User: The target is the HemN C-terminal domain-containing protein from Actinomycetota, and the binder is an antibody Fv with a heavy chain (HC) and a light chain (LC). How does the starting design sit?
Target sequence: MDSEVLSAEQIESERIMLEIRLPSGIAKSTLSNASLARLESYVAGGQLSAQKWEAGDISLTQSGRLMADRIVREILL
Starting antibody: VH: EVQLVESGGGLVQPGGSLRLSCAASGFTFSSHPMSWVRQAPGKGLEWVSLILTAGITYYADSVKGRFIISRDNSKNTLYLQMNSLRAEDTAVYYCARVTFSKGIDVWGQGTTVTVSS VL: DIQLTQSPSFLSASVGDRVTITCRASQGIDDDLAWYQQKPGKAPKLLIYGASSLQSGVPSRFSGSGSGTEFKLTISSLQPEDFATYYCQQYYQLSRTTFGQGTRLEIK

The two are predicted to dock like this:
Amino acid sequence: MDSEVLSAEQIESERIMLEIRLPSGIAKSTLSNASLARLESYVAGGQLSAQKWEAGDISLTQSGRLMADRIVREILL
Amino acid sequence: EVQLVESGGGLVQPGGSLRLSCAASGFTFSSHPMSWVRQAPGKGLEWVSLILTAGITYYADSVKGRFIISRDNSKNTLYLQMNSLRAEDTAVYYCARVTFSKGIDVWGQGTTVTVSS
Amino acid sequence: DIQLTQSPSFLSASVGDRVTITCRASQGIDDDLAWYQQKPGKAPKLLIYGASSLQSGVPSRFSGSGSGTEFKLTISSLQPEDFATYYCQQYYQLSRTTFGQGTRLEIK
Repeated sequence: MDSEVLSAEQIESERIMLEIRLPSGIAKSTLSNASLARLESYVAGGQLSAQKWEAGDISLTQSGRLMADRIVREILL
Repeated sequence: EVQLVESGGGLVQPGGSLRLSCAASGFTFSSHPMSWVRQAPGKGLEWVSLILTAGITYYADSVKGRFIISRDNSKNTLYLQMNSLRAEDTAVYYCARVTFSKGIDVWGQGTTVTVSS
Repeated sequence: DIQLTQSPSFLSASVGDRVTITCRASQGIDDDLAWYQQKPGKAPKLLIYGASSLQSGVPSRFSGSGSGTEFKLTISSLQPEDFATYYCQQYYQLSRTTFGQGTRLEIK
């Protein structure tokens, strides 16, 4: 099996992509304030769960799944 | 305990400008999105604008380009700059505290704006 | 935008009655619906959030139900202080939130 060595950034991106789709989501405490500020508009737009956000977690809504790559990019900036 | 107190309403001619203020107390102002909602005489509630904690803003189509929402977290104050006022902007304007999971959980008592010749 | 339509627009009822007000959304909004009560000359007051969660300090005779596109506010035994106008709000898209047109509840 041929595989590339994944960068730390690629590994983190893959983790975030998987976890953001889970009901448990990603803990806000693991993200910077700058990342959280960039994500707030996705909560307001209905792409991130408002209830999870207020409970301390980042989790996609069903409509948010269409924007998952963009949202992950916002987290990683 | 939580209080929102609007001010700055009044009578203004069409095409004029007015700035509303909302003084917040009893909670951590910087941690909440804030909104303006208006109600024309005898009519229902109409959302006007939203400002997020990070300062991103949204507007109803009816006011976009004429109204500017802003906040000063150091003064615990929300603002609405209203320009190019029209008769249909006549309403009571409510300051509103937003909680993402509840919608609007605290309302001010409102300030009246009358746009008339 | 997501349109909310309340029915009925006007309701006349007696103290002690069970009253139900319906709010229908033009598309699915999950349970991101709030109900507000407004008395004449006063600001609105939050009653129900999340379609069915009772806000603190609101009497238990108020209840909410529904999900998706159809929602109901029920007052199980109407009291004199419940005569008011009631509004629903969707905050599924808080950045383009909308209100129903209102339901005025008056004494029969």

Advisor: Everything here, poses and outcomes alike, is computed; no experiment stands behind it. Residues are numbered sequentially along each chain. The modelled site is mostly helical. HC Leu52, Thr53 and Ala54 in CDR-H2 lie along target Ala37, Glu40, Ser41 and Ala44. HC Phe100 in CDR-H3 spans Glu40, Val43, Ala44, Ala50, Trp53 and Glu54, with Ser101 beside it on Glu54. LC Leu94 and Ser95 in CDR-L3 pair backbone to backbone with Ala44.

User: Trial 1 combines HC Thr53Arg with LC Gln93Tyr. Thr53 contacts target Glu40 and hydrogen-bonds to it through both backbone and side chain; Gln93, in CDR-L3, lightly touches Ala44 and Gly45. Relative to the working design, would the pair be expected to raise or lower binding?

Advisor: Lower it, most likely, and by a lot. The starting design remains the working design. The model finds no dependable pose, so there are no new contacts to read. Both new side chains are much larger, so crowding is a possible reason, but the pair cannot show which edit does the harm.

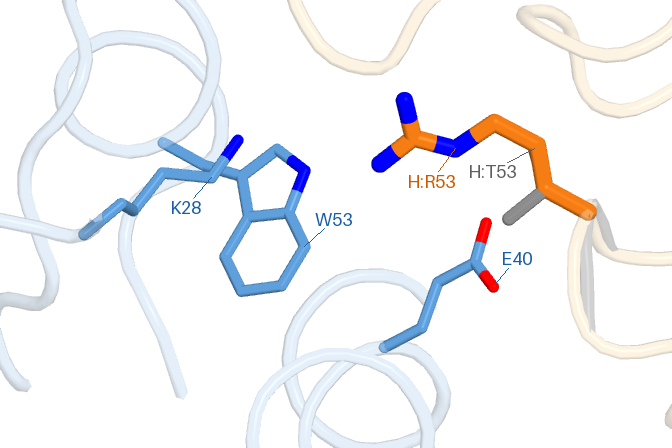
HC Thr53Arg laid onto the earlier design's pose, near target Lys28, Glu40 and Trp53; old side chain gray, new one orange, target residues blue. The close-ups each come from a single predicted structure, whose polar contacts are dashed; only those that persist from model to model count as bonds in the text.

User: Trial 2 pairs HC Ile56Val with LC Leu94Met. Ile56, in CDR-H2, only grazes target Ser41, while Leu94 packs against Ala44 and shares a backbone hydrogen bond with it. Does this variant gain or lose predicted affinity?

Advisor: It gains predicted affinity, and both edits enter the working design. Val56 and Met94 keep the contacts of the residues they replace. Elsewhere, HC Tyr58 gains a hydrogen bond to target Ser41, while HC Phe100 gives up its packing on Trp53 and Glu54. Both swaps keep a nonpolar side chain, which may be why they are tolerated; the gain itself cannot be assigned to either.

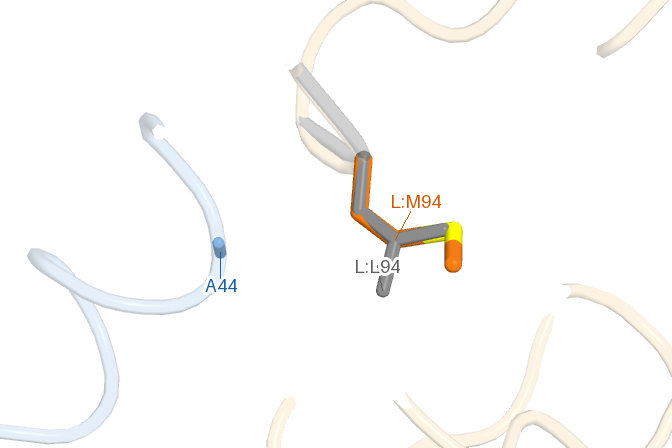
LC Leu94Met beside target Ala44.

User: Trial 3 changes two neighbours in CDR-H2: HC Leu52Asn and HC Thr53Lys. Leu52 packs on target Glu40, Ser41 and Ala44; Thr53 has its contact and two kinds of hydrogen bond with Glu40. Would you expect this to help the binder engage the target?

Advisor: No, it should hinder engagement severely, so neither edit is kept. The prediction offers no reliable placement for the loop. Asn52 swaps a greasy side chain for a polar one, a plausible cause, but Lys53 changes at the same time.

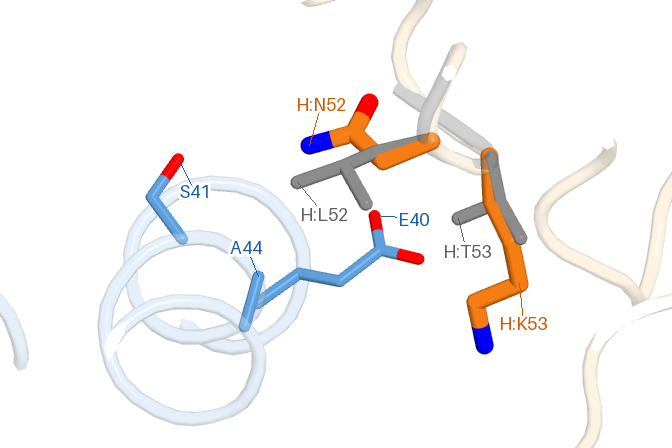
HC Leu52Asn and Thr53Lys laid onto the earlier design's pose, near target Glu40, Ser41 and Ala44.

User: Trial 4 is HC Leu52Ala with HC Thr99Ser. Leu52 has the same three target neighbours, and Thr99, in CDR-H3, lightly touches Glu54. Hypothetically, would this make the binder worse at binding the target or better?

Advisor: Worse, by a wide predicted margin, and the working design is unchanged. Again the interface cannot be placed with confidence. Alanine is nonpolar but much smaller than leucine, so lost packing is a likely factor. Thr99Ser is a milder change, though its share is untested.

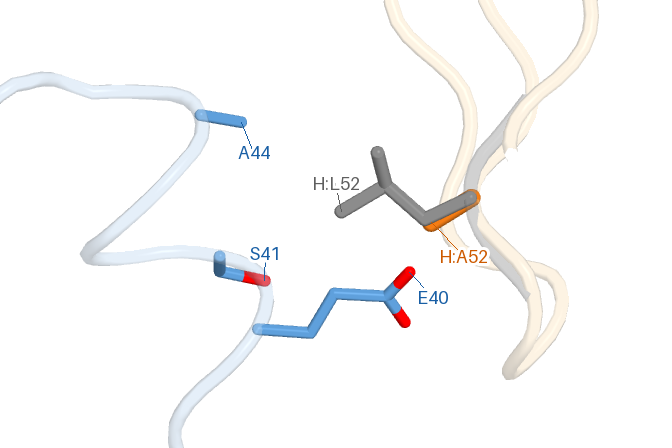
HC Leu52Ala laid onto the earlier design's pose, near target Glu40, Ser41 and Ala44.

User: Trial 5 is a single edit in CDR-L3, LC Tyr92Lys. Tyr92 sits at the edge, lightly touching target Gly45, Gly46 and Ser63. Would it be expected to raise or lower binding?

Advisor: Raise it, most likely, and Lys92 joins the working design. Since this edit stands alone, the predicted gain belongs to it. Lys92 still brushes Gly45 and Gly46 but no longer reaches Ser63. Those contacts do not explain the improvement.

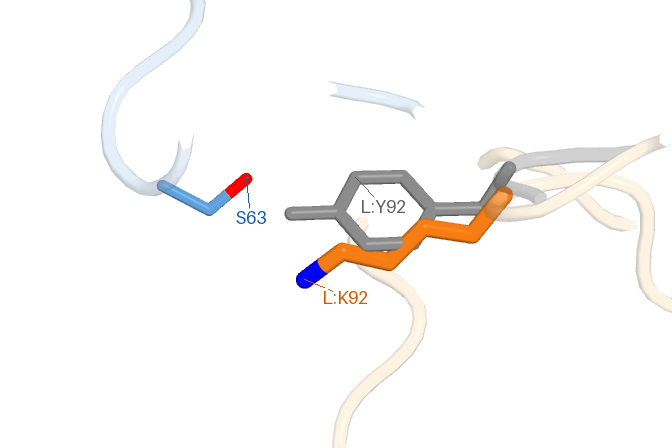
LC Tyr92Lys near target Ser63.

User: Trial 6 is HC Phe100Ile, in the middle of CDR-H3. Phe100 now packs on target Glu40, Val43, Ala44 and Ala50, and its backbone hydrogen-bonds to Glu54. Does the variant gain or lose predicted affinity?

Advisor: It loses a great deal of predicted affinity, and Phe100 stays. Ile100 keeps Val43 and Ala50 but drops Glu40, Ala44 and the backbone hydrogen bond to Glu54. LC Met94 now packs on Ala44, which evidently does not compensate. Isoleucine is nonpolar too, so the smaller, non-aromatic side chain is the likelier problem.

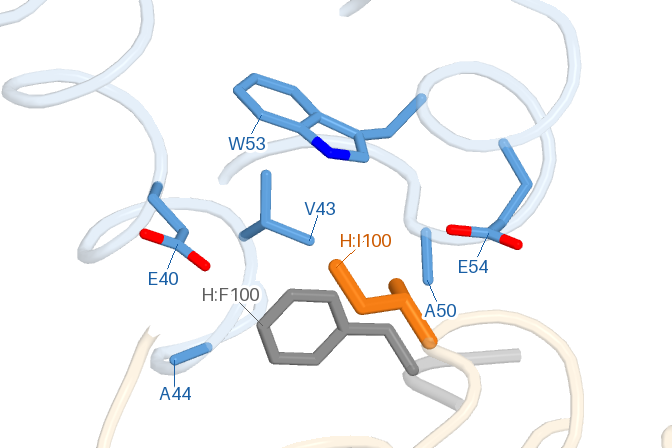
HC Phe100Ile among target Glu40, Val43, Ala44, Ala50, Trp53 and Glu54.

User: Trial 7 joins HC Ser101Tyr to LC Lys92Tyr, which restores the original light-chain residue. Ser101, in CDR-H3, packs on target Gln51 and hydrogen-bonds to Glu54 through backbone and side chain; Lys92 brushes Gly45 and Gly46. Would you expect this to help engagement?

Advisor: No, it should hinder engagement badly, so Ser101 and Lys92 remain. Tyr101 packs on Ala50, Gln51 and Glu54 but loses both hydrogen bonds to Glu54, and neighbouring Phe100 loses its own. Tyr92 touches Ser63 again. The bulk of Tyr101 may disturb the loop, though reverting Lys92 could contribute too.

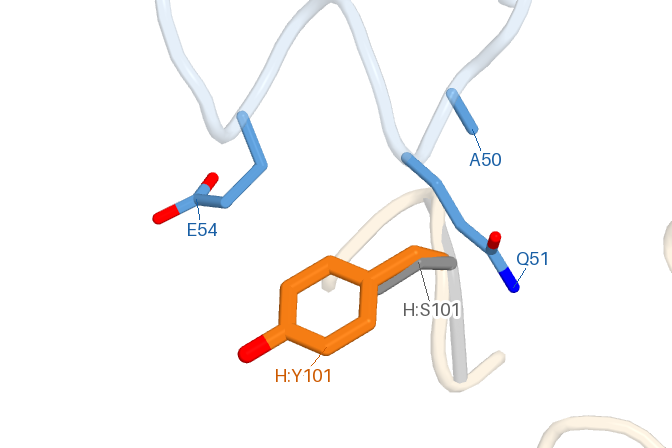
HC Ser101Tyr beside target Ala50, Gln51 and Glu54.

User: Trial 8 tests HC Leu52Asn alone, with Leu52 still packed on target Glu40, Ser41 and Ala44. Would that make the binder worse or better at binding?

Advisor: Worse, and again the predicted drop is large; Leu52 stays. No believable pose emerges. With no partner edit to share the blame, asparagine itself is at fault here, probably because a polar side chain is a poor substitute for leucine's nonpolar packing.

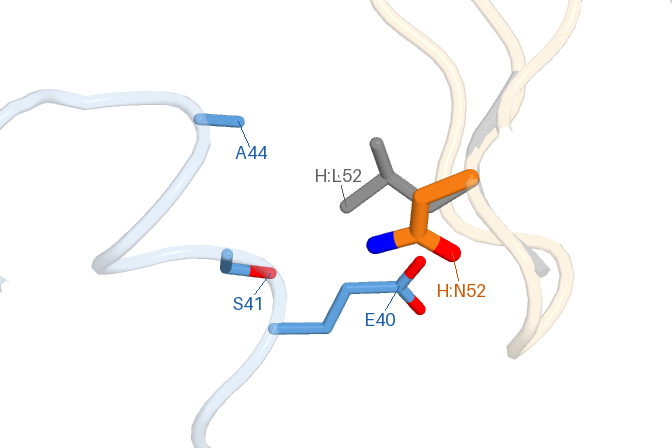
HC Leu52Asn laid onto the earlier design's pose, near target Glu40, Ser41 and Ala44.

User: Trial 9 is HC Leu52Tyr with HC Tyr58Lys, both in CDR-H2. Leu52 packs as before, and Tyr58 hydrogen-bonds to target Ser41. Should binding rise or fall relative to the working design?

Advisor: Fall, most likely, and far; neither edit is adopted. The model cannot settle the new side chains against the target. Tyrosine is larger than leucine and carries a polar group, which may not suit position 52, but the loss of Tyr58 is an equally open explanation.

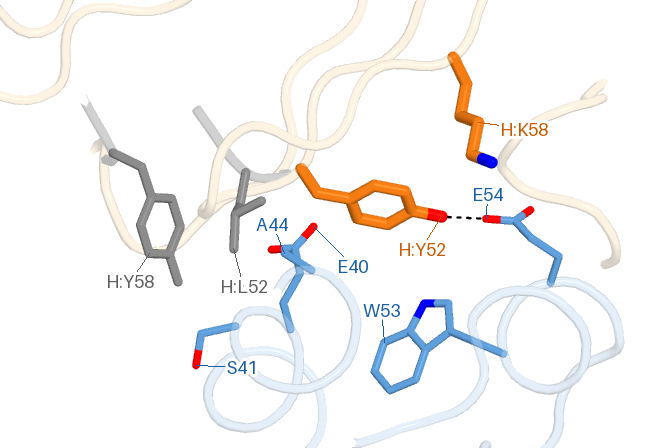
HC Leu52Tyr and Tyr58Lys near target Glu40, Ser41, Ala44, Trp53 and Glu54.

User: Trial 10 is HC Pro33Lys with HC Leu52Ile. Pro33, in CDR-H1, lightly touches target Glu40; Leu52 packs on Glu40, Ser41 and Ala44. Does the variant gain or lose predicted affinity?

Advisor: It loses affinity heavily in the prediction, and the working design holds. There is no trustworthy pose to compare. Isoleucine matches leucine in size and polarity but branches differently, so either that shape or the new charge at position 33 could be responsible.

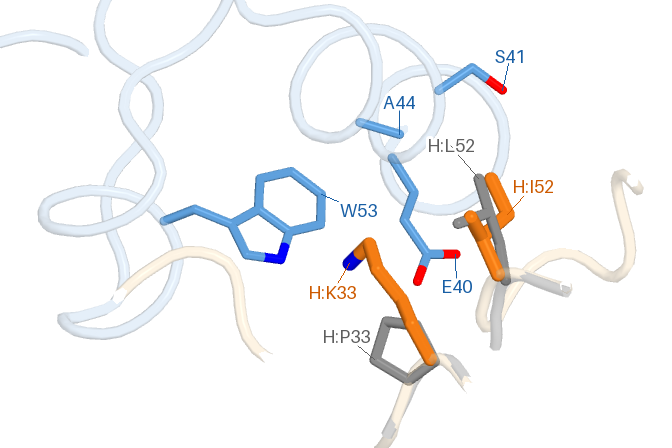
HC Leu52Ile and Pro33Lys laid onto the earlier design's pose, near target Glu40, Ser41, Ala44 and Trp53.

User: Trial 11 is HC Leu52Phe with HC Tyr58Phe. Leu52 has its usual packing, and Tyr58 its hydrogen bond to target Ser41. Would this help the binder engage?

Advisor: No, a strong loss of engagement is predicted, and both original residues stay. The contacts cannot be modelled with confidence. Phe58 lacks the hydroxyl that tyrosine could offer Ser41, while Phe52 is bulkier than leucine. Either could matter.

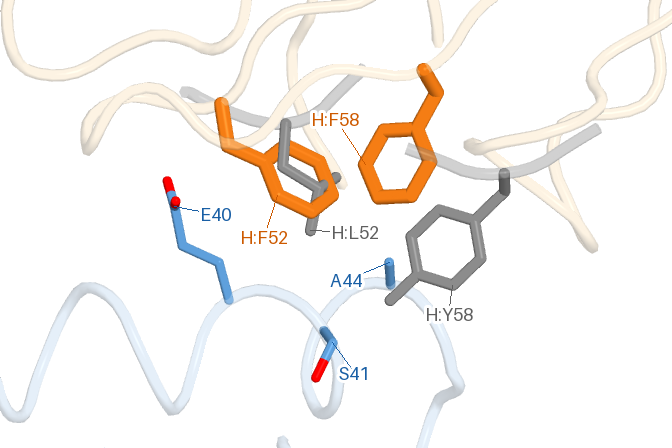
HC Leu52Phe and Tyr58Phe near target Glu40, Ser41 and Ala44.

User: Trial 12 is HC Thr53Ile with HC Thr99Arg. Thr53 packs on target Glu40 and hydrogen-bonds to it through backbone and side chain; Thr99 lightly touches Glu54. Better or worse?

Advisor: Better, by prediction, and both edits move into the working design. Ile53 keeps the packing and backbone hydrogen bond to Glu40 but loses the side-chain one. Arg99 forms a salt bridge with Glu54, a natural match of opposite charges and a plausible source of the gain, though the edits arrive together.

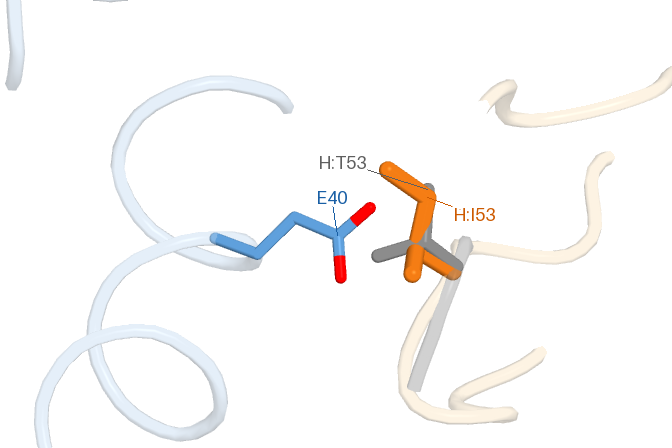
HC Thr53Ile beside target Glu40.

User: Trial 13 is HC Leu52Phe with LC Ser95Tyr. Leu52 packs on target Glu40, Ser41 and Ala44. Ser95 packs on Ala44 and hydrogen-bonds to its backbone through both backbone and side chain. Would binding be expected to rise or fall?

Advisor: Fall, most likely, and steeply, so the edits are dropped. Neither new residue has a pose worth trusting. Both are bulkier than what they replace, so poor fit is a reasonable guess, but the two effects cannot be separated.

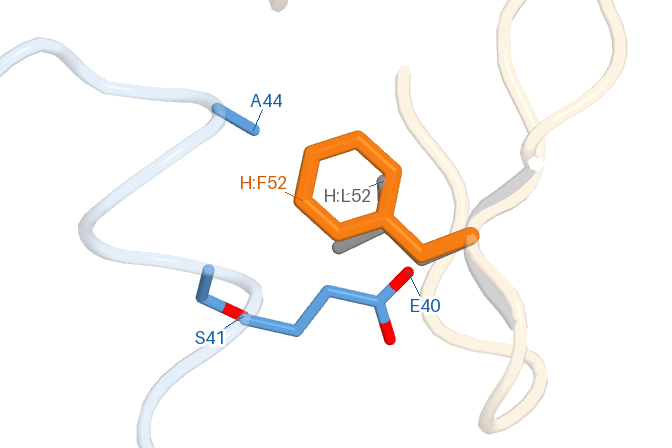
HC Leu52Phe laid onto the earlier design's pose, near target Glu40, Ser41 and Ala44.

User: Trial 14 is HC Ile53Thr, a return to the original residue, with LC Gln93Glu. Ile53 packs on target Glu40 with a backbone hydrogen bond; Gln93 lightly touches Ala44 and Gly45. Is predicted affinity gained or lost?

Advisor: Neither; it is predicted to stay about the same, and the working design keeps Ile53 and Gln93. Thr53 recovers its side-chain hydrogen bond to Glu40, and Glu93 touches what Gln93 did. The extra hydrogen bond brings no visible net benefit, perhaps because isoleucine's nonpolar contact serves as well.

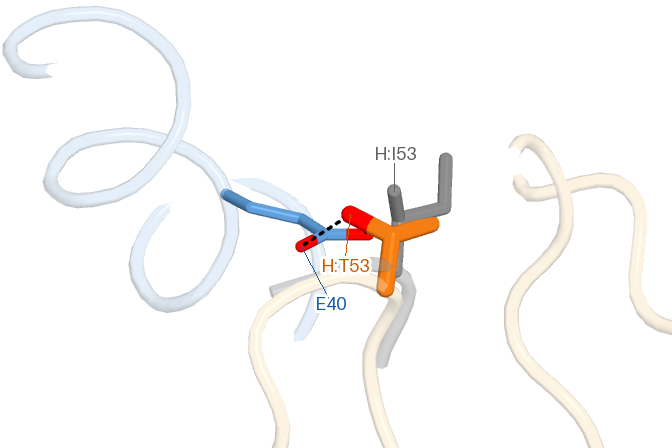
HC Ile53Thr beside target Glu40.

User: Trial 15 is HC Leu52Arg alone, replacing the residue packed on target Glu40, Ser41 and Ala44. Would you expect it to help engagement?

Advisor: No, it should hinder engagement greatly, and Leu52 remains. No firm placement is predicted. Arginine could in principle attract Glu40, yet its long, charged side chain probably cannot replace leucine's compact nonpolar packing.

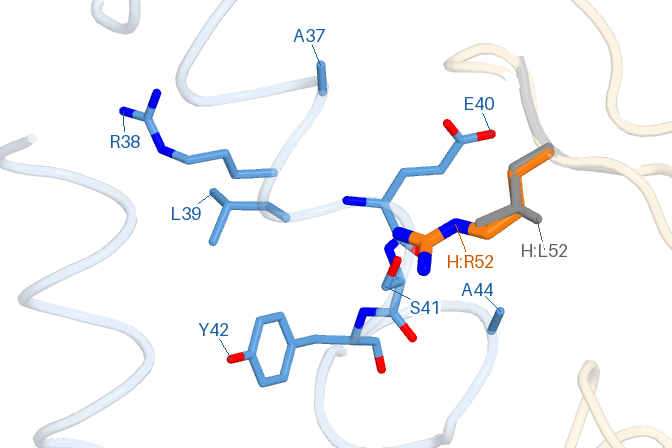
HC Leu52Arg laid onto the earlier design's pose, near target Ala37, Arg38, Leu39, Glu40, Ser41, Tyr42 and Ala44.

User: Trial 16 is HC Leu52Phe with HC Tyr58Lys. Leu52 has that same packing, and Tyr58 hydrogen-bonds to target Ser41. Worse or better?

Advisor: Worse, with a large predicted loss; the working design stands. The new contacts are too uncertain to describe. A bulkier residue at 52 and a missing tyrosine at 58 are both candidates, and this pair does not distinguish them.

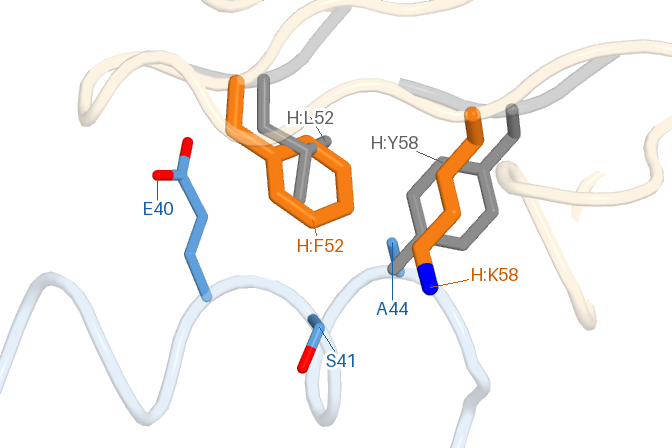
HC Leu52Phe and Tyr58Lys near target Glu40, Ser41 and Ala44.

User: Trial 17 is HC Arg99Lys alone. Arg99 holds a salt bridge with target Glu54. Would the swap raise or lower binding?

Advisor: Neither; it would likely leave binding about unchanged, so Arg99 is retained. Lys99 packs on Glu54, without the salt bridge appearing in the model. Keeping a positive charge near the glutamate may be enough.

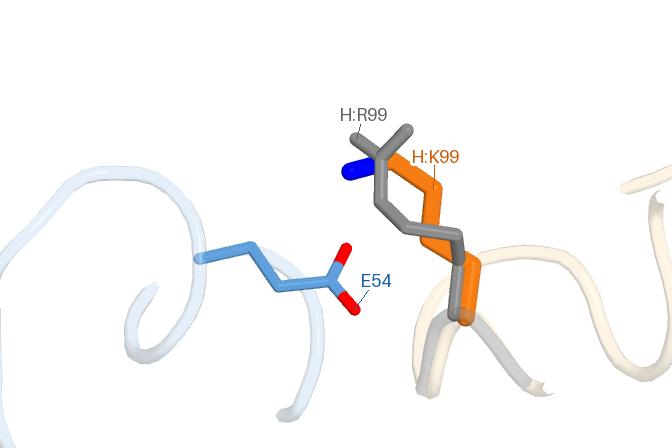
HC Arg99Lys beside target Glu54.

User: Trial 18 is HC Phe100Val alone. Phe100 packs on target Glu40, Val43, Ala44 and Ala50, with its backbone hydrogen-bonded to Glu54. Does it gain or lose predicted affinity?

Advisor: It loses predicted affinity, by a large margin, and Phe100 stays. Val100 packs on Val43, Ala50 and Glu54 but misses Glu40 and Ala44. The backbone hydrogen bonds from positions 100 and 101 to Glu54 both vanish. As with isoleucine, the side chain is probably too small to fill phenylalanine's place.

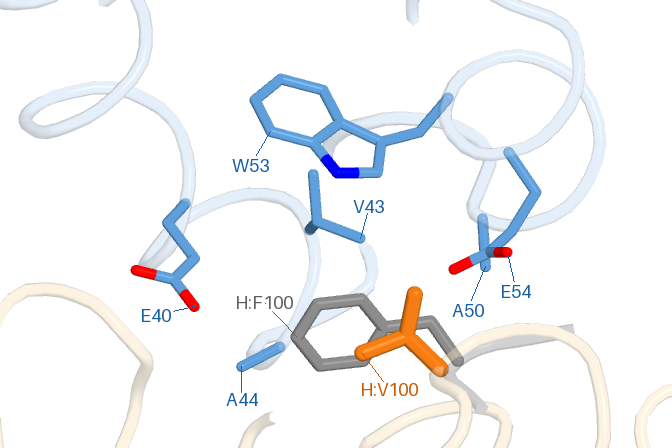
HC Phe100Val among target Glu40, Val43, Ala44, Ala50, Trp53 and Glu54.

User: Which design is best overall, and what does this target want from a binder?

Advisor: The best is the working design as trial 12 leaves it, with HC Thr53Ile, Ile56Val and Thr99Arg plus LC Tyr92Lys and Leu94Met. It is predicted to bind far better than the start.
Final antibody: VH: EVQLVESGGGLVQPGGSLRLSCAASGFTFSSHPMSWVRQAPGKGLEWVSLILIAGVTYYADSVKGRFIISRDNSKNTLYLQMNSLRAEDTAVYYCARVRFSKGIDVWGQGTTVTVSS VL: DIQLTQSPSFLSASVGDRVTITCRASQGIDDDLAWYQQKPGKAPKLLIYGASSLQSGVPSRFSGSGSGTEFKLTISSLQPEDFATYYCQQYKQMSRTTFGQGTRLEIK

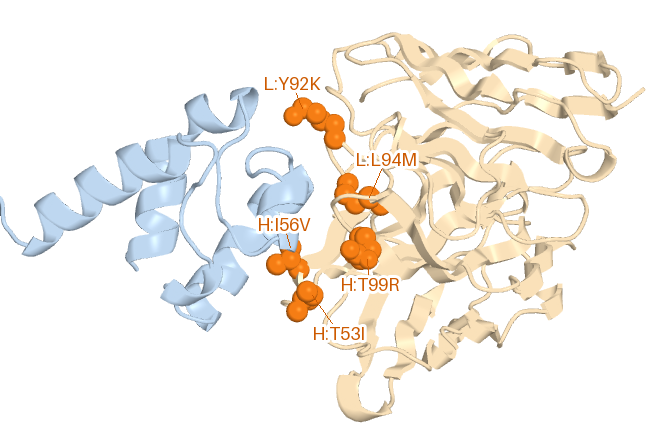
The whole final complex, target pale blue and binder pale orange, with side chains that differ from the start as orange spheres.

User: And the lessons?

Advisor: The predictions favor leaving two nonpolar anchors alone. HC Leu52 packs on target Glu40, Ser41 and Ala44; asparagine and arginine each fail there alone, and alanine, isoleucine, phenylalanine and tyrosine fail in company. HC Phe100 wants its large aromatic ring, since isoleucine and valine both fall well short.

Around them, HC 53 accepts threonine or isoleucine against Glu40, while arginine and lysine appear only in failed pairs. HC 99 suits a positive charge facing Glu54, with arginine and lysine about equal. HC Ser101 also serves Glu54, and a bulky tyrosine there is a risk, though not one tested alone. In the light chain, Lys92 is favored over tyrosine for reasons the contacts leave open, and Met94 is a sound choice, its benefit shared with HC Val56. Keeping HC Pro33, HC Tyr58 and LC Ser95 is the cautious course, because their replacements were tried only alongside changes to Leu52.